Substitutions in a minibinder directed at a DUF3052 domain-containing protein

The target was a DUF3052 domain-containing protein from Actinomycetes, represented by this sequence: MGSGIVGRAGYSGTPLARKLGVKPGHRLVILAAPPGWAVPELPEGVEPVHIPDLRTDGTDGTATGDGGDGGGLAAIDVCVAFCRREVDVHAAVAAVAEAIRPAGALWIAWPRRAAGHRSDVSENLIREVALPRGLVDTKVAALDENWSGLKVVWRREHR

The starting design was a minibinder of 65 residues: QDYVILRFKTREAMVAAMRKYYDRIGIDFDEDEVFEDEDPEVTAWYDEEFGRYYFRQDKRSLEVQ

Predicted starting complex, target first:
Amino acid sequence: MGSGIVGRAGYSGTPLARKLGVKPGHRLVILAAPPGWAVPELPEGVEPVHIPDLRTDGTDGTATGDGGDGGGLAAIDVCVAFCRREVDVHAAVAAVAEAIRPAGALWIAWPRRAAGHRSDVSENLIREVALPRGLVDTKVAALDENWSGLKVVWRREHR
Amino acid sequence: QDYVILRFKTREAMVAAMRKYYDRIGIDFDEDEVFEDEDPEVTAWYDEEFGRYYFRQDKRSLEVQ
């Protein structure tokens, strides 16, 4: 089983909005993105909401089970949440899972290893957090040169 | 390894396999969101050297109840 080739960049000509599944009129929420990061060429009617953190006021990223229905996160069609550490993945799933019910998507973005980045976050870790909750991963993609993404959605039986 | 890699001669065959897989694991499949990169670290890619399409399935996604 050969892996062999290090440093080959995985780059697609597919526009990022299309990779993410952003469609006209969608509510797009972007959490904890790097400075200046944005989805270019968004479809008509999309006004992205940028939130600088993963809704954590503490150090561990714990989501509350109440007051958390503060209307800003309801009815999300697409969320992109930037996660750098394991605690970020837990925080993102806790904050967003209900907001994307029944048909929305959460993309967990993490530092792309093909670009030489190191992180505790991996697609396996994201699955370990999301699958027990009833979410399921659908695809992995390179979001840009520095970020990989894993898309999770609700399974039909858990919507 | 925690995944299975399937290989196809045509994009149409890859999309059909993807549809079957996603239906089996209980999610809606949208063909308009299918894309392929040249990076094998992703879910679907096209290898220009051999002219083949690849689809990676994660085994743990099949096992969640």

The target site centred on a strand running from Val136 to Ala142, which offered backbone hydrogen bonds and, with nearby Val153, some nonpolar surface. Around it lay many basic residues, including Lys19, Arg112, Arg127 and Arg156, and a few acidic ones such as Glu123. The binder covered this surface with two helices, a strand and a long acidic loop. All structures and binding effects described here were predicted by computation, and none was measured in a laboratory. Each candidate was compared with the current lead, initially the starting design.

The first candidate combined T43E and R60Y. In the binder's loop, Thr43 had hydrogen-bonded to the backbone of target Val140, while Arg60, in the second helix, had contacted target Asn124 and Leu131. The pair was predicted to weaken binding to the target. The complex could not be modelled reliably, so no contacts were available to explain the loss.

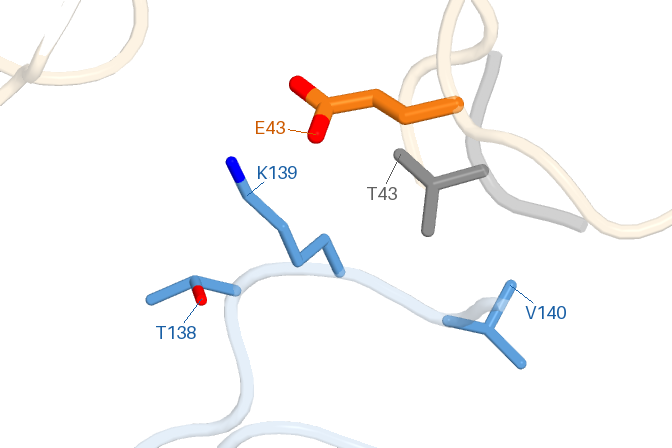
T43E beside target Thr138, Lys139 and Val140, with the old side chain gray, the new one orange and target residues blue. Dashes in these pictures mark polar contacts in a single prediction; the text counts only contacts that most of the models share.

The next candidate carried I25V, E41L and R60D. Binder Ile25, in the first helix, had grazed target Val136, loop residue Glu41 had grazed target Ala114, and Arg60 had hydrogen-bonded to target Asn124. The computed effect was unfavorable for binding. The binder's placement was again uncertain, and no single substitution could be blamed.

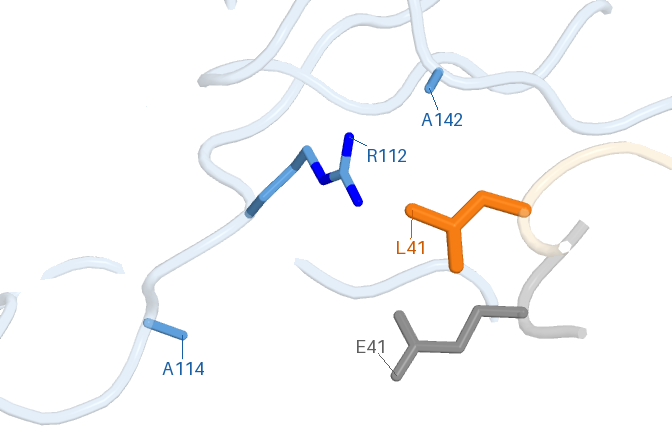
E41L with target Arg112, Ala114 and Ala142.

D37E and V64Q were tried together. Binder Asp37 had hydrogen-bonded to target Ser12 and formed a salt bridge with target Lys19, while Val64, in the second helix, had rested on target Leu131. In their presence, predicted binding appeared essentially unaffected, and the starting design remained the current lead. Glu37 kept the salt bridge and the bond to the Ser12 backbone. Gln64 still lay against Leu131, and its backbone bonded to target Arg155. Preserving the main contacts probably explained the tolerance.

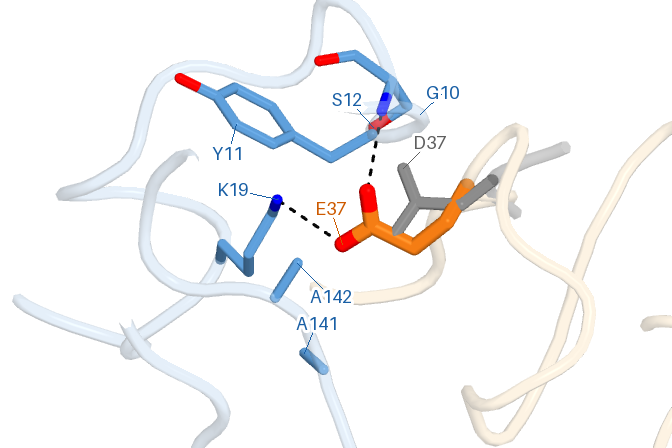
D37E with target Tyr11, Ser12 and Lys19.

Another candidate joined D30E to D37L. These binder loop aspartates had formed salt bridges with target Lys23 and Lys19, respectively. The change was predicted to hurt binding, and it yielded no dependable structure. Leucine cannot form a salt bridge, but whether that mattered here was unclear.

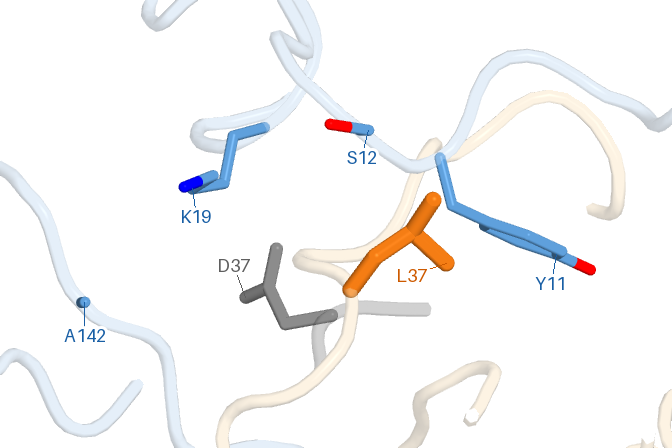
D37L with target Tyr11, Ser12, Lys19 and Ala142.

I27V and D58S altered separate parts of the binder. Loop residue Ile27 had packed against target Val136, Thr138 and Val153. Asp58, in the third strand, had paired with target Arg127 while lying close to target Glu123. The expected effect on affinity was beneficial, and this candidate became the current lead. Val27 kept the contacts with Thr138 and Val153, and binder Ile25 now covered Val136. Ser58 hydrogen-bonded to Arg127, plausibly holding that partner without repelling Glu123. Elsewhere, binder Asp2 and Glu36 gained hydrogen bonds to target Asn124 and Thr14, while binder Phe35 lost much of its packing. Neither substitution could be credited alone.

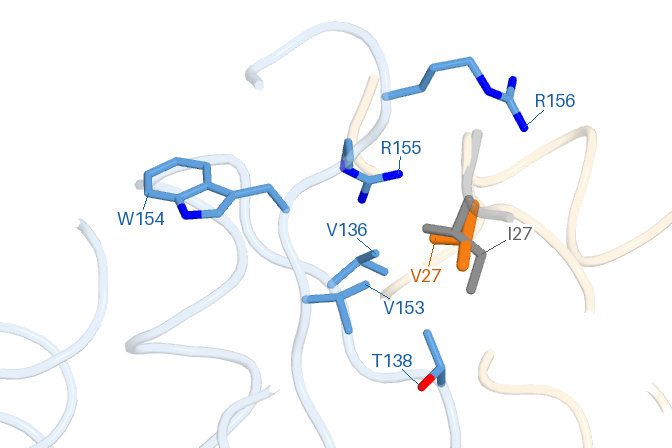
I27V with target Val136, Thr138, Val153 and Arg156.

On that background came E33S, R60K and S61E. Binder Glu33 had formed salt bridges with target Lys23 and Lys151, Arg60 had paired with target Glu128, and Ser61 had hydrogen-bonded to target Asp137. Modelling indicated that the combination hurt binding severely. Ser33 only brushed target Lys139, Lys60 lay on target Leu131, and Glu61 paired with target Arg155. That new salt bridge apparently could not repay the loss of the earlier polar contacts.

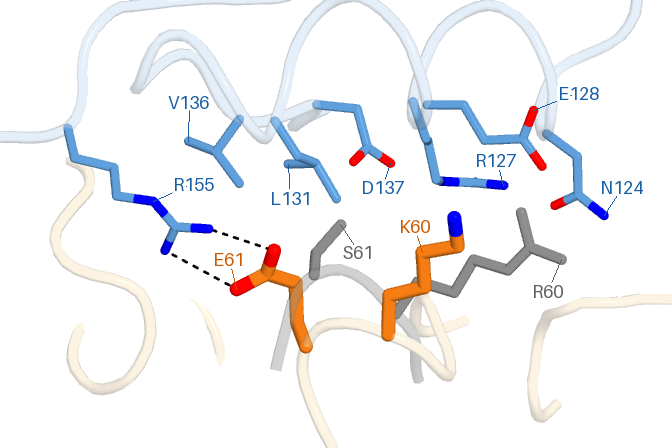
S61E and R60K with target Glu128, Leu131, Asp137 and Arg155.

E38P, V42Q and T43G all fell in the binder's long loop. Glu38 had skimmed target Tyr11, Val42 had rested on target Ala141, and Thr43 had bonded to target Val140 through both backbone and side chain. Together they were predicted to weaken binding. Pro38 made no lasting contact, Gln42 reached target Lys19 as well as Ala141, and Gly43 lost the bonds to Val140. A flexible glycine may have loosened the loop's hold on the target strand.

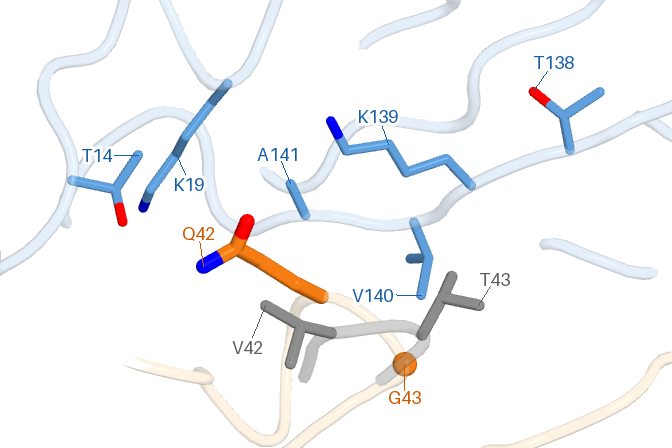
V42Q and T43G with target Lys19, Lys139, Val140 and Ala141.

The following candidate contained D28P, D39F and T43S. Binder Asp28 had formed salt bridges with target Arg156 and Arg159, Asp39 had lightly touched target Ser12, and Thr43 had held target Val140. The computed effect was strongly unfavorable. Pro28 touched Arg159 but had no charge to pair with it, and neighbouring Val27 lost its backbone bond to Arg156. Phe39 found no stable partner, and Ser43 bonded to Val140 only through its side chain. Disturbing both attachment points probably contributed to the size of the loss.

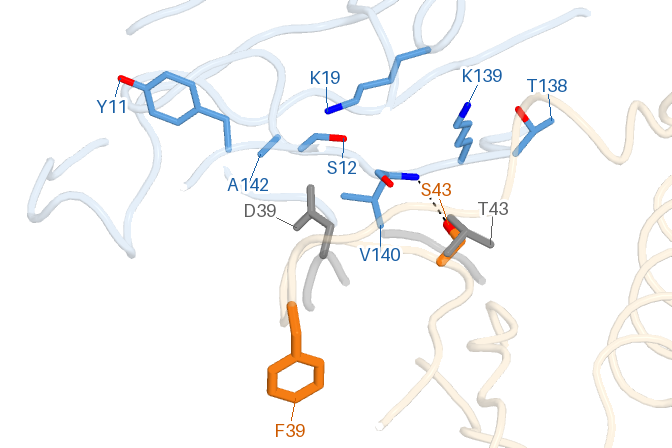
T43S and D39F with target Tyr11, Ser12, Lys139 and Val140.

T43S was also paired with V34S. Binder Val34 had made only glancing contact with target Lys139, next to the Val140 held by binder Thr43. With these substitutions, predicted binding appeared diminished. Ser34 remained peripheral, and Ser43 kept the bonds to Val140 while packing against Lys139, so the contacts did not explain the result.

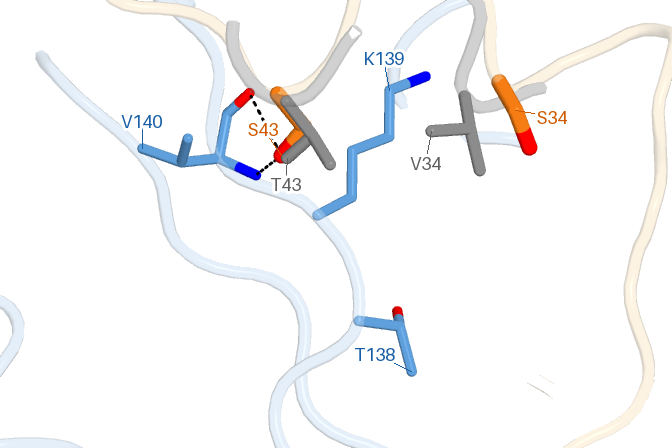
T43S and V34S with target Thr138, Lys139 and Val140.

D39L, E41Y and R60Y replaced charged binder residues. Asp39 had lain at the edge of the interface, while Glu41 and Arg60 had formed salt bridges with target Arg112 and Glu128. The change was predicted to hurt binding. Leu39 made no persistent contact, Tyr41 leaned on target Ser12, and Tyr60 lay against target Arg127 and Leu131. Binder Glu36 also lost contacts, including a salt bridge to target Lys139. Packing seemed a poor exchange for these charge pairs taken together.

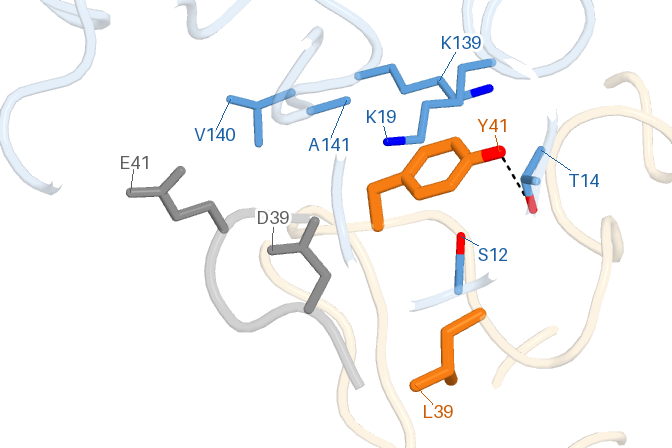
E41Y and D39L near target Ser12, Lys19 and Val140, with the old binder superimposed on the new pose.

E36D, D37N, E41Q and V42N were introduced together in the binder's loop. Glu36 had engaged target Ser12, Thr14, Lys19 and Lys139, and Asp37 had by now only grazed Ser12. Glu41 had paired with target Arg112, and Val42 had rested on target Ala141. The expected effect on affinity was beneficial, and all four passed into the current lead. Asp36 held only Thr14, Asn37 had no steady partner, Gln41 lost the salt bridge, and Asn42 stayed on Ala141. These sparser contacts did not account for the gain, although less crowding of negative charge within the loop was one possibility.

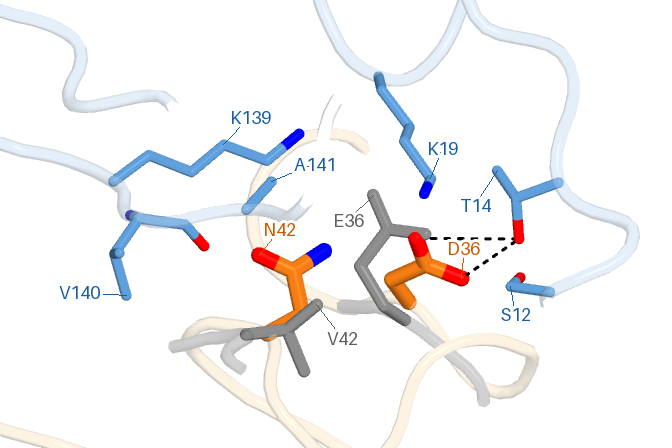
E36D and V42N with target Ser12, Thr14, Lys139 and Ala141.

The next candidate carried I25W, W45Q and S61V. Binder Ile25 had packed against target Val136, Trp45 in the second strand had brushed target Val6, and Ser61 had bonded to target Asp137. When evaluated by computation, the set hurt binding greatly. Gln45 made no stable contact, and Val61 lay on Val136 with no hydroxyl to offer Asp137. Trp25 reached target Arg155 and bonded to the backbone of target Arg156, but binder Gly26, Val27 and Asp28 lost their links to that arginine. The bulky ring may have displaced this segment.

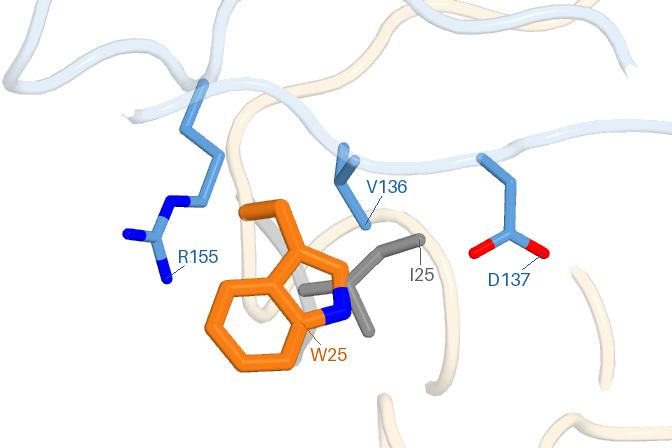
I25W with target Val136, Asp137 and Arg155.

D36E and Q41E, both reversions, were combined with F50T. Binder Asp36 had contacted target Thr14, Gln41 had grazed target Arg112, and loop residue Phe50 had made no regular contact with the target. The substitutions were predicted to strengthen binding, and the candidate became the current lead. Glu36 again reached target Ser12, Lys19 and Lys139, Glu41 recovered its salt bridge with Arg112, and binder Thr43 gained a backbone bond to target Val140. The glutamates' reach and charge probably suited this basic surface, though an indirect effect of Thr50, which had no target partner, could not be excluded.

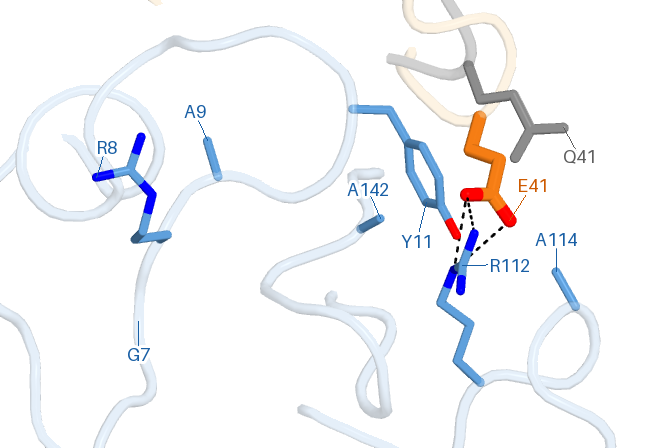
Q41E with target Tyr11, Arg112 and Ala114.

Y22A was then tried with E41K. Tyr22, in the binder's first helix, had packed against target Thr138 and bonded to its backbone, while Glu41 had paired with target Arg112. The computed effect was strongly unfavorable. Ala22 no longer reached the target, Lys41 made only faint contacts, and binder Glu36 lost its bonds to target Ser12 and Thr14. Either the missing ring or the reversed charge could have been responsible, and new salt bridges from binder Asp28 and Asp30 did not compensate.

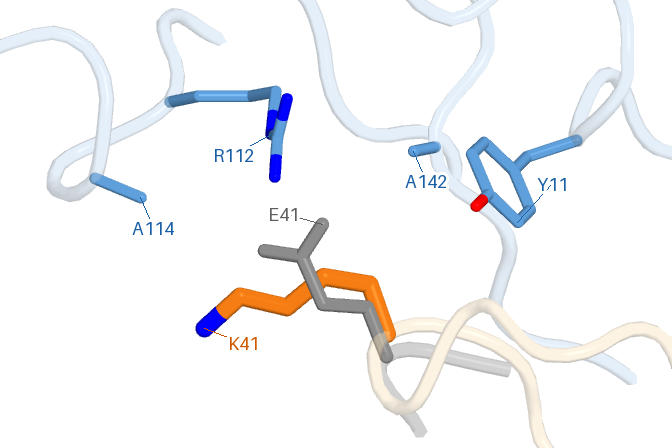
E41K with target Tyr11, Arg112, Ala114 and Ala142.

Another candidate combined R56K and S61R. Arg56, in the binder's third strand, had formed a salt bridge with target Glu123, and Ser61 had bonded to target Asp137. With this pair, predicted binding appeared greatly diminished. Lys56 lost the salt bridge, and Arg61 paired with Asp137 but approached the positively charged target Arg127. The whole binder shifted, losing the contacts of its Asp2 with target Asn124 and its Ile25 with target Val136. A long side chain probably fitted poorly at position 61.

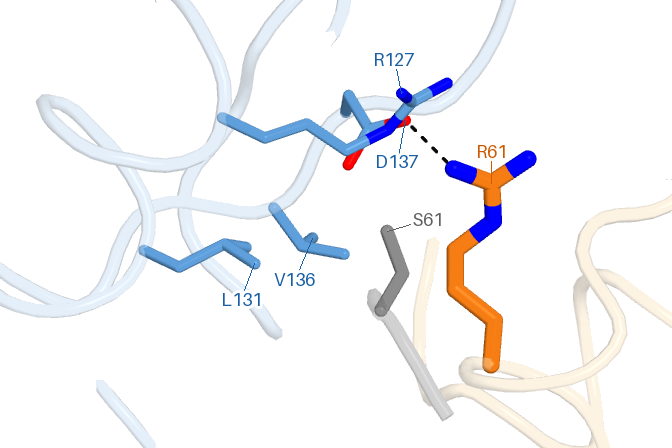
S61R with target Arg127, Leu131, Val136 and Asp137.

Y22R and E41R placed arginines where binder Tyr22 had met target Thr138 and binder Glu41 had met target Arg112. The change was predicted to hurt binding severely. Arg22 reproduced the tyrosine's packing and hydrogen bond, whereas Arg41 sat near the like charge of Arg112, and binder Glu36 again released target Ser12 and Thr14. This pointed toward charge reversal at position 41 as the likelier cause, without isolating it.

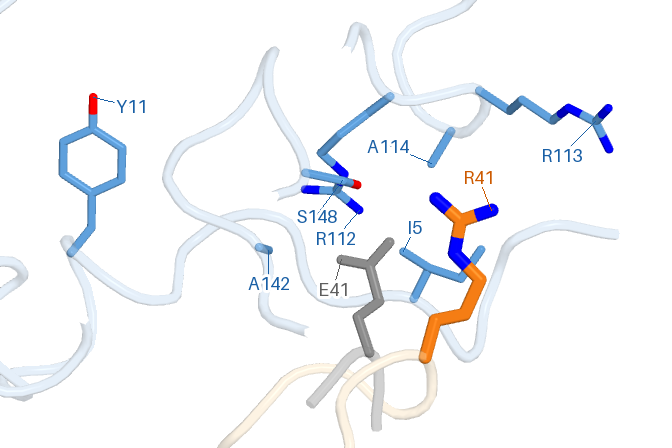
E41R with target Tyr11, Arg112, Arg113 and Ala114.

V34D, D39S and N42Y were made in the binder's loop. Val34 and Asn42 had only skimmed the target strand, while Asp39, in the current lead, had packed against target Ser12 and paired with target Lys19. The expected effect on affinity was detrimental. Tyr42 lay on target Ala141 and Ala142, but Asp34 remained marginal, Ser39 had no stable partner, and binder Glu36 lost its salt bridge to target Lys139. The lost charge pairs probably outweighed the added packing.

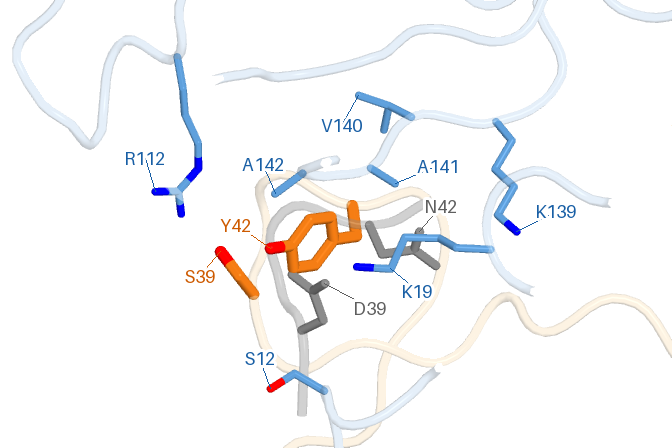
N42Y and D39S with target Ser12, Lys19, Ala141 and Ala142.

The best design overall was therefore the candidate made by D36E, Q41E and F50T. It differed from the start by I27V, D37N, V42N, F50T and D58S, and it was predicted to bind far better, with a confidently modelled interface. Its sequence was: QDYVILRFKTREAMVAAMRKYYDRIGVDFDEDEVFENEDPENTAWYDEETGRYYFRQSKRSLEVQ

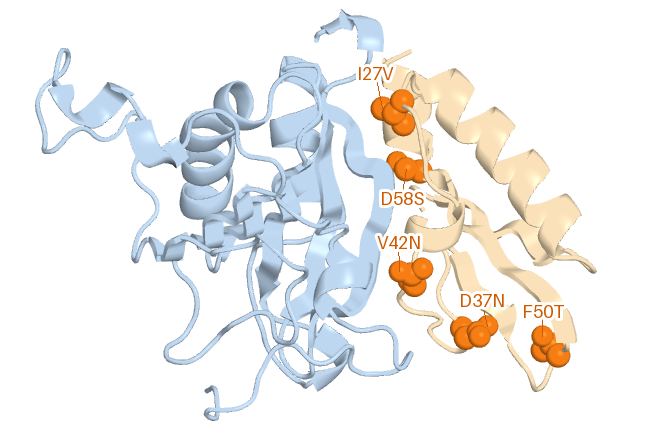
The final complex, with the target pale blue, the binder pale orange and side chains that differ from the start as orange spheres.

The predictions favored a binder that held the target's backbone and complemented the charges around it, although no substitution was tested alone. At the centre, binder Tyr22 and Thr43 offered hydroxyl groups to the backbone of target Thr138 and Val140. Modest aliphatic side chains at binder positions 25 and 27 covered target Val136 and Val153, leaving binder residues 26 to 28 placed to engage target Arg156. Acidic binder residues at 28, 33, 36, 39 and 41 met target Arg156, Lys151, Lys139, Lys19 and Arg112, respectively, while neutral asparagines served at 37 and 42. Binder arginines at 56 and 60 paired with target Glu123 and Glu128, and small serines at 58 and 61 suited the mixed charges around target Arg127 and Asp137. The predictions disfavored candidates with a positive charge at binder position 41, a bulky ring at 25, proline at 28, a side chain larger than serine at 61, or any of the replacements tried for Tyr22, Asp39, Thr43 and Arg60.